Designing a minibinder against PAI 1

The site on protease synthase and sporulation negative regulatory protein PAI 1, from the Terrabacteria group, mixes aromatic and aliphatic side chains with accessible backbone and charges of both signs. A binder has to cover the nonpolar surface while offering partners to the polar groups it takes out of water.

Target sequence: MNIDLSNCILKGEKLKDGKKLTVRIPKVEDAEKMVEYCNTVGGESDNLTFGKNEFHLNVEQEEEYIRNLKNNQNSFTILGIVDNTIVSMANIVGLKKKRFVHNSEIGISVRKDYWKNGIGSIMMEELIKFAKEKGMRNISLGVRADNKNAIKLYEKFGFQQVGLHKDYFNINGVFYDEILMDLYI

Starting minibinder, 66 residues: MRYHVVARIKSLSDELALIRDITVDVDVDDPNVSEDELKRLGLEAVKEKYGETVKGKEVTIVDIEQ

Modelled complex:
């Protein structure tokens, strides 16, 4: 059996368009591509709109983040890779105190050019698998109320709306609600 | 005395949903430091180290370890 533990590949999937998706954990050398991914997927402003509404670290900070991932047994970060390009990033973050350790939060994103290829579902499956392996009972997320595609994905997996933060986001003077959703497992 | 303070940073947009835990170190000489003071110092350390990156984002302290 030939297992590449240095790459920690979780699975490979053939997408609808025939391309191969590899799902794996990050390596330190992924840092530059991960920073680029976050900046690209988090939206971009042209010269007329300069808002910084996205989280991104510089490459050195991202390297440190990646090196520290192994130090948290209740969190899991994965990348979706097509043709040496990061096309998806997903993670689940847990808690350490015993009275809360059964709870987690997730984030999933997919590069727009790769939407409707089932990638979001593949990434969600891996996060739920991790949560079950850790004995978690609740997975939570927040999503903009106007993000119908993401909400449909979450509902497909059994997430239910449990709350709403009215006008939670202010993006260039336009206000958006955040829907809070839970999955009980 | 060194404390490892874990901050959760949430970024949500149309296409990006990113939730990350990062750890910052806080050094405190006071042997009677409270948890609330450690949270305050941890938030200050996050802003000092990542200020431009975390501006305008939801940041919460989710754990403190020695």
């Amino acid at each position: 059996m030939n297992i590449d533990l240095s790459n920690c590949i979780l699975k490979g999937e053939k997408l609808k368009d025939g391309k191969k998706l590899t799902v794996r954990i990050p390596k330190v050398e992924d840092a530059e591509k991960m920073v680029e991914y976050c900046n690209t997927v988090g939206g971009e402003s042209d010269n007329l709109t300069f808002g910084k509404n996205e989280f991104h670290l510089n490459v050195e900070q991202e390297e440190e983040y990646i090196r520290n991932l192994k130090n948290n047994q209740n969190s899991f970060t994965i990348l979706g890779i097509v043709d040496n390009t990061i096309v998806s990033m997903a993670n689940i973050v847990g808690l350490k105190k015993k009275r809360f350790v059964h709870n987690s939060e997730i984030g999933i994103s997919v590069r727009k050019d790769y939407w409707k290829n089932g990638i979001g579902s593949i990434m969600m499956e891996e996060l739920i698998k991790f949560a079950k392996e850790k004995g978690m009972r609740n997975i939570s997320l927040g999503v903009r109320a106007d993000n119908k595609n993401a909400i449909k994905l979450y509902e497909k997996f059994g997430f239910q709306q449990v709350g709403l933060h009215k006008d939670y986001f202010n993006i260039n003077g336009v206000f958006y609600d955040e829907i809070l959703m839970d999955l009980y497992i | 005395m060194r404390y490892h303070v874990v901050a959760r940073i949430k970024s949500l947009s149309d296409e990006l949903a990113l939730i990350r835990d990062i750890t910052v170190d806080v050094d405190v000489d006071d042997p009677n430091v409270s948890e609330d003071e450690l949270k305050r110092l941890g938030l200050e350390a996050v802003k000092e180290k990542y200020g431009e990156t975390v501006k305008g984002k939801e940041v919460t302290i989710v754990d403190i370890e020695q």

Every structure here, like every gain, loss or lack of change in binding, is a computational estimate and not a measurement. Each variant is made from the best design so far, called the reference, and compared with it. Mutations are always in the binder.

Variant 1. Ile19 to Tyr alters a second-strand residue that lies against target Val93, Glu105 and Ile106 and hydrogen bonds through its backbone to Asn91. The variant is predicted to bind about as tightly as the reference. Tyrosine keeps those contacts, reaches target Gly107 and bonds to the backbone of Gly142. Binder Lys10 loses its salt bridge to target Glu105, so gains and losses may cancel. Ile19 stays.

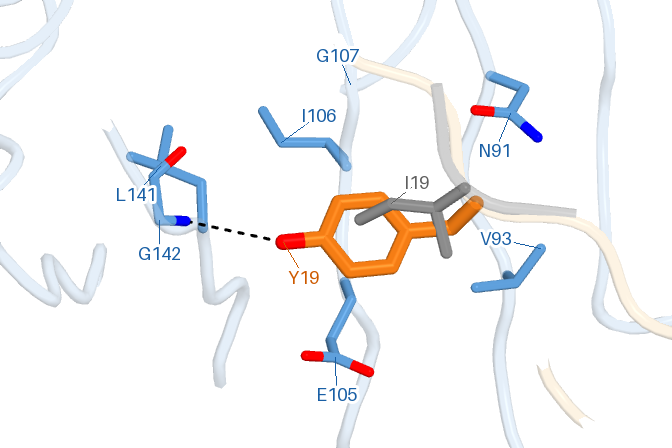
Ile19 to Tyr, with the old side chain gray, the new one orange and target residues blue, including Asn91, Val93, Glu105 and Gly142. The close-ups each come from a single predicted structure, whose polar contacts are dashed; the discussion ignores those that don't recur across predictions.

Variant 2. Ser11 to Gln and Thr53 to Gln are made together. Ser11, in the first strand, grazes target Phe55, while Thr53, in the helix, rests on Phe55, His56 and Leu57 and bonds to the His56 backbone. The variant shows essentially unchanged predicted binding. Gln11 only brushes target Glu54, and Gln53 keeps His56 and Leu57 without the hydrogen bond, suggesting that this bond is dispensable. Neither mutation is kept.

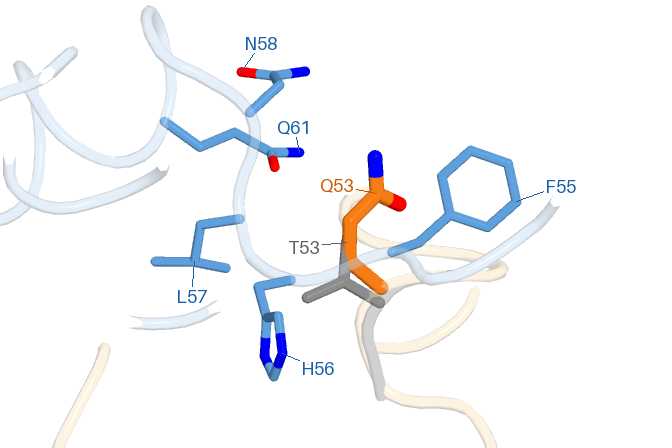
Thr53 to Gln, with target Phe55, His56, Leu57, Asn58 and Gln61.

Variant 3. Val62 to Trp enlarges a third-strand residue that touches target Leu95. Given this mutation, binding is expected to diminish. Tryptophan still meets only Leu95, although binder Asp63 gains a salt bridge to target Lys97. The contacts do not explain the decline, but the large ring may be awkward to accommodate. Val62 stays.

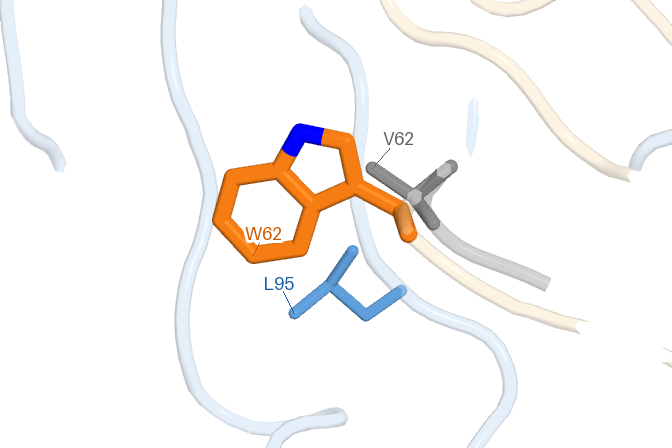
Val62 to Trp beside target Leu95.

Variant 4. Leu12 to Lys puts a charge on a first-strand residue that sits against target Phe169. Introducing it leaves the computed affinity about the same. Lysine makes only marginal contact with the ring, while binder Leu16 picks up target Cys38. Close packing on Phe169 therefore seems to matter little in this design. The reference is unchanged.

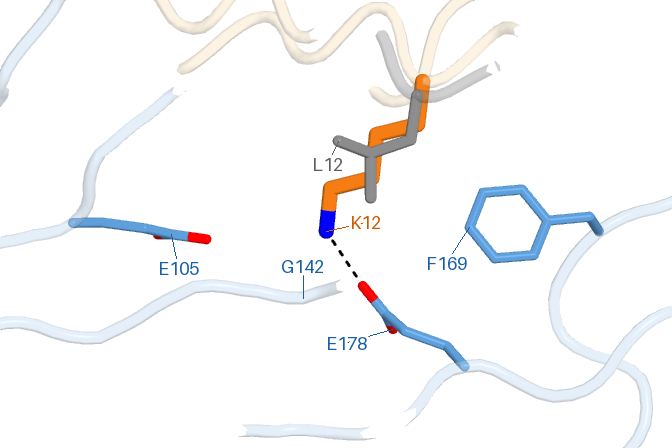
Leu12 to Lys, with target Glu105, Gly142, Phe169 and Glu178.

Variant 5. Arg20 to Tyr replaces a second-strand residue that forms a salt bridge with target Glu62 and leans on Tyr65. The mutation is predicted to leave the binder better able to bind. Tyrosine hydrogen bonds to Glu62 and nestles against target His56, Leu57 and Tyr65. Nearby, binder Leu16 gains target Cys38 and Phe55, and binder Leu18 gains target Met89. The ring probably fills this partly nonpolar patch more fully while still giving the carboxylate a partner. This variant becomes the reference.

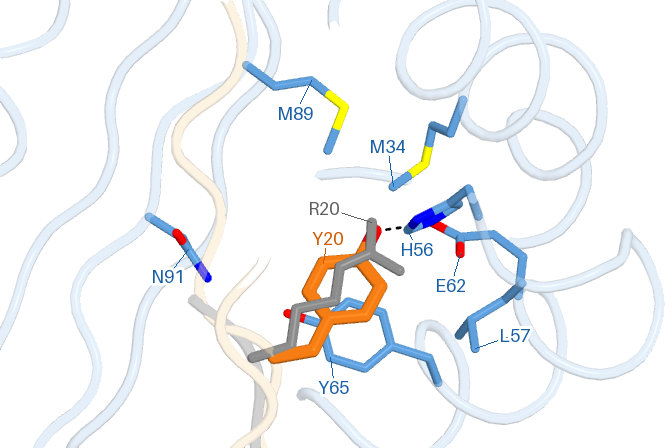
Arg20 to Tyr among target residues including His56, Leu57, Glu62 and Tyr65.

Variant 6. Leu16 to Gln changes a loop residue lodged against target Cys38, Val41, Gly42 and Phe55. The modelled complex holds together far less tightly than the reference. Glutamine finds no steady contact with the target. Although it is similar to leucine in size, its amide probably gains too little on this nonpolar surface to repay the cost of leaving water. Leu16 stays.

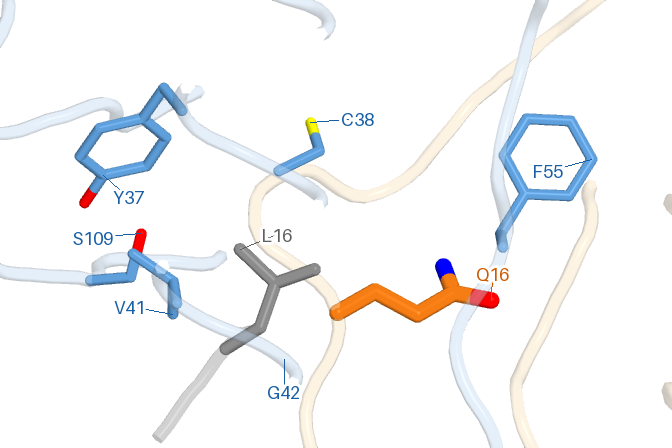
Leu16 to Gln, with target residues including Cys38, Val41, Gly42 and Phe55.

Variant 7. Tyr20 to Phe removes the hydroxyl from the residue that bonds to target Glu62 and touches His56, Leu57 and Tyr65. The variant shows much poorer predicted binding. Phenylalanine retains Leu57 and Tyr65 but loses His56 and Glu62. Both arginine and tyrosine offer Glu62 a polar partner, so the likely fault is a bare ring beside an unsatisfied carboxylate. Tyr20 is retained.

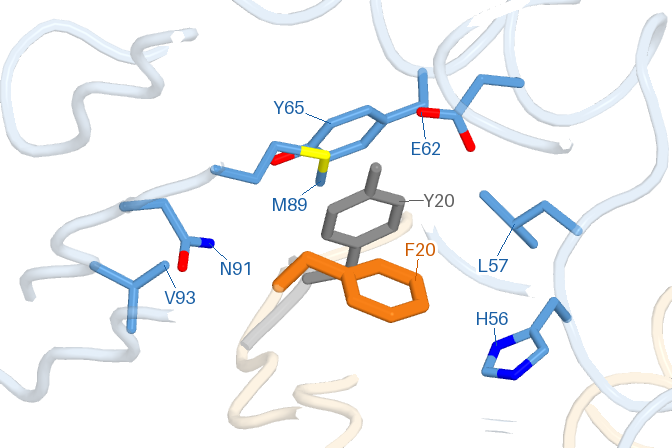
Tyr20 to Phe, with target residues including His56, Leu57, Glu62 and Tyr65.

Variant 8. Lys49 to Glu reverses the charge of a helix residue that pairs with target Glu64 and bonds through its backbone to Gln61. With this mutation, binding is expected to fall sharply. Both interactions disappear, leaving only a glancing contact with Gln61. Repulsion from Glu64 plausibly eases this part of the helix away from the target. Lys49 stays.

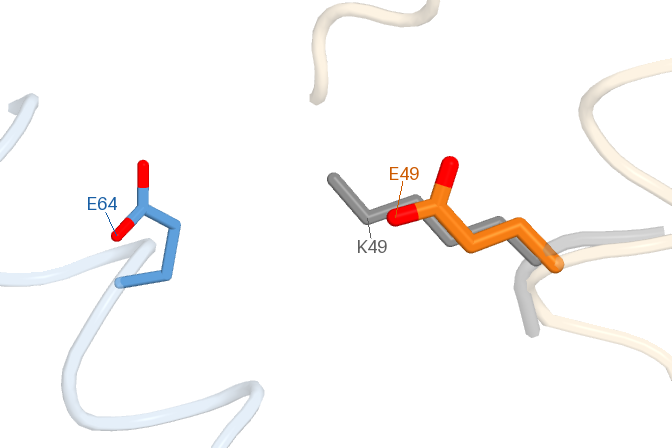
Lys49 to Glu beside target Glu64.

Variant 9. Asp14 to Arg reverses the charge of a loop residue that touches target Ser45, pairs with Arg144 and lies near the like-charged Asp46. Introducing it increases the predicted affinity. Arginine forms a salt bridge with target Asp146, hydrogen bonds to that residue's backbone and uses its own backbone to bond to Asn147. It also lies against target Arg144, but the new bonds and relief from Asp46 apparently outweigh that repulsion. This variant becomes the reference.

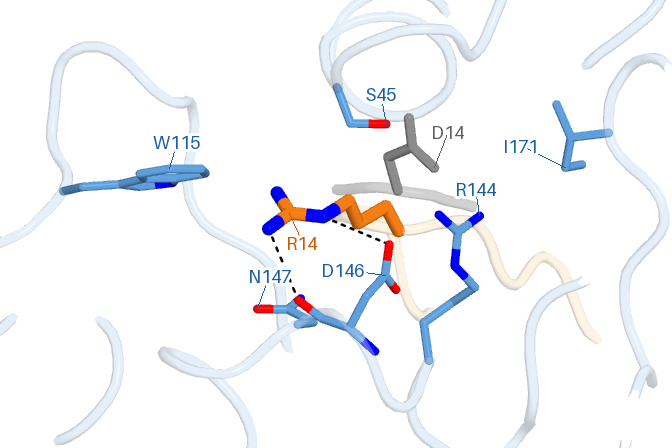
Asp14 to Arg, with target residues including Ser45, Arg144, Asp146 and Asn147.

Variant 10. Glu52 to Ile and Thr53 to Tyr alter neighbors in the helix. Glu52 scarcely reaches target Glu54, and Thr53 rests on His56 and Leu57. Together they are predicted to make the binder better able to bind. Ile52 now presses against Glu54, Tyr53 covers the same residues as threonine, and binder Leu12 gains target Val143. Removing an acid near Glu54 could help, as could a broader side chain at 53, but neither effect is isolated. Both mutations enter the reference.

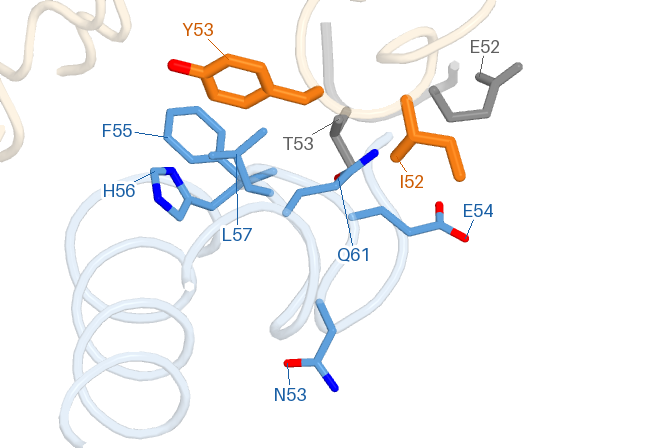
Glu52 to Ile and Thr53 to Tyr, with target residues including Glu54, His56 and Leu57.

Variant 11. Lys57 to Ala shortens a loop residue that lies along target Phe55 and hydrogen bonds to its backbone. The complex is predicted to be far weaker than that of the reference. Alanine hardly reaches Phe55, and the bond is gone. Binder Ser13 and Ala17 also lose their bonds to the backbones of target Gly42 and Ile108, respectively, suggesting that the long side chain helps seat a wider stretch of the binder. Lys57 stays.

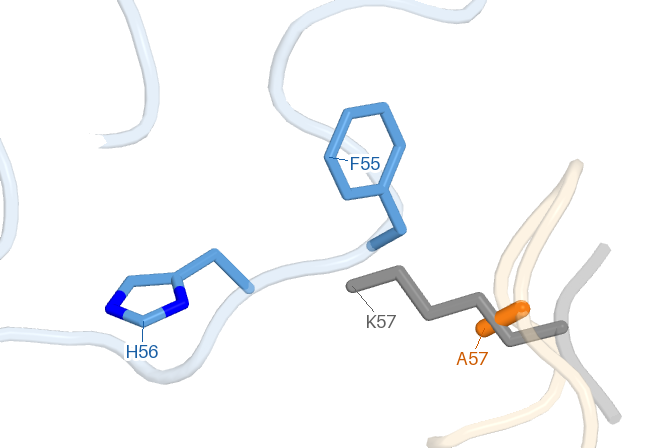
Lys57 to Ala beside target Phe55 and His56.

Variant 12. Ser11 to Val is combined with Arg14 to Gln. Ser11 touches target Phe55, while Arg14 pairs with Asp146, lies against Arg144 and bonds through its backbone to Asp46 and Asn147. The variant shows far poorer computed binding. Val11 has no lasting target contact, and Gln14 keeps Asp146 and Asn147 but lacks the salt bridge. Between them, binder Ser13 loses its bonds to target Gly42 and Ser45. The loop seems to be unsettled, though either mutation could be responsible. Neither is kept.

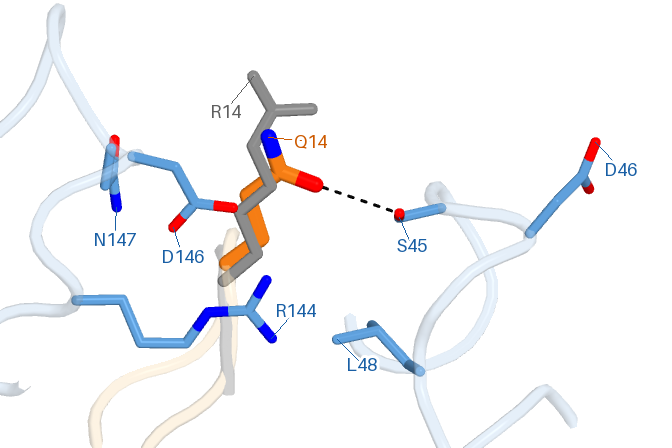
Arg14 to Gln, with target residues including Asp46, Arg144, Asp146 and Asn147.

Variant 13. Asp21 to Leu is combined with Lys57 to Gln. Asp21, in the second strand, touches target Val93, and Lys57 contacts target Phe55 and bonds to its backbone. Given both mutations, binding is expected to be greatly diminished. The new residues keep those contacts, so their own interactions do not explain the result. Elsewhere, binder Arg8 loses target Val93 and Gly94, and binder Ile19 loses target Ile106. This may reflect a shift of the strands, which cannot be assigned to either mutation alone. The reference is unchanged.

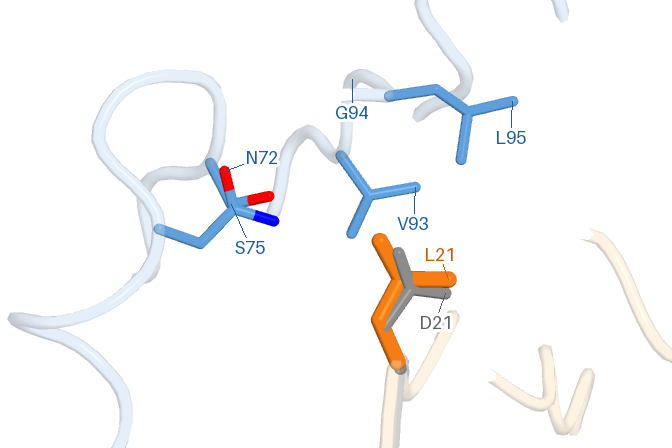
Asp21 to Leu, with target residues including Val93, Gly94 and Leu95.

Variant 14. Lys10 to Arg exchanges one basic residue for another at a first-strand position paired with target Glu178. Introducing it leaves the predicted affinity essentially unchanged. The salt bridge persists, although binder Leu12 loses target Val143. Either cation appears to serve, and Lys10 stays.

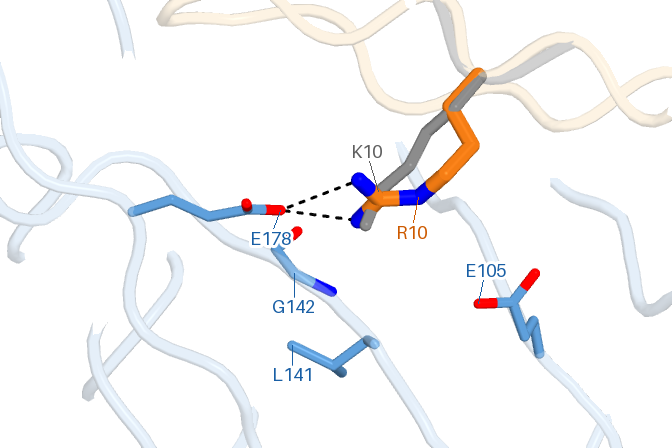
Lys10 to Arg, with target Glu105, Leu141, Gly142 and Glu178.

Variant 15. Leu16 to Met changes the loop residue that meets target Cys38, Val41, Gly42 and Phe55. The binder is predicted to remain about as able to bind. Methionine keeps these contacts and extends to target Tyr37 and Ser109. Set beside the glutamine result, this suggests that nonpolar character matters here more than extra reach. Leu16 stays.

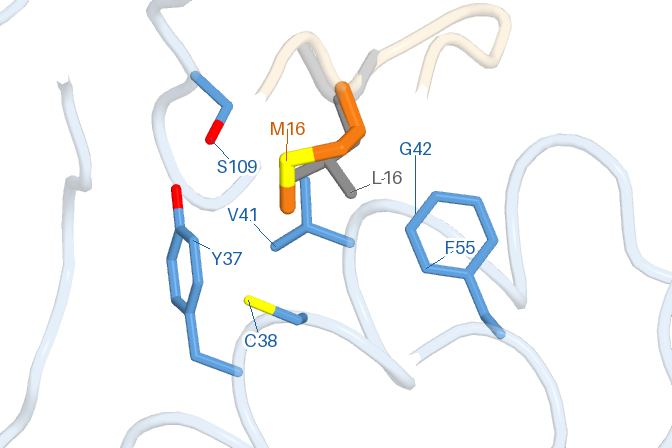
Leu16 to Met, with target Tyr37, Cys38, Val41, Gly42, Phe55 and Ser109.

The best design overall is variant 10, which carries Asp14 to Arg, Arg20 to Tyr, Glu52 to Ile and Thr53 to Tyr. It is predicted to bind far better than the starting design, and its interface is modelled with confidence.

Final sequence: MRYHVVARIKSLSRELALIYDITVDVDVDDPNVSEDELKRLGLEAVKEKYGIYVKGKEVTIVDIEQ

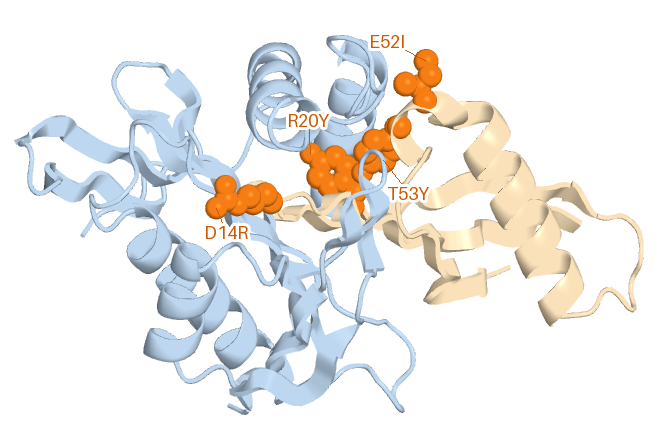
The whole final complex, with the target pale blue, the binder pale orange and side chains that differ from the start as orange spheres.

The predictions favor a binder that combines packing with well-placed polar groups. Binder position 16 wants a nonpolar side chain, leucine or methionine, against target Cys38, Val41 and Phe55. Position 20 does best with tyrosine, whose hydroxyl can engage target Glu62. Arginine is favored at 14, facing target Asp146, and lysine at 49, facing target Glu64, while lysine at 57 supplies the reach to bond to the target's Phe55 backbone. Binder Ile52 and Tyr53 are favored as a pair, and positions 10, 12 and 19 tolerate the substitutions tried without benefiting.

The predictions argue against an amide at binder position 16, a ring without its hydroxyl at 20, an acid at 49, alanine at 57 and tryptophan at 62. They also disfavor Val11 together with Gln14, and Leu21 together with Gln57.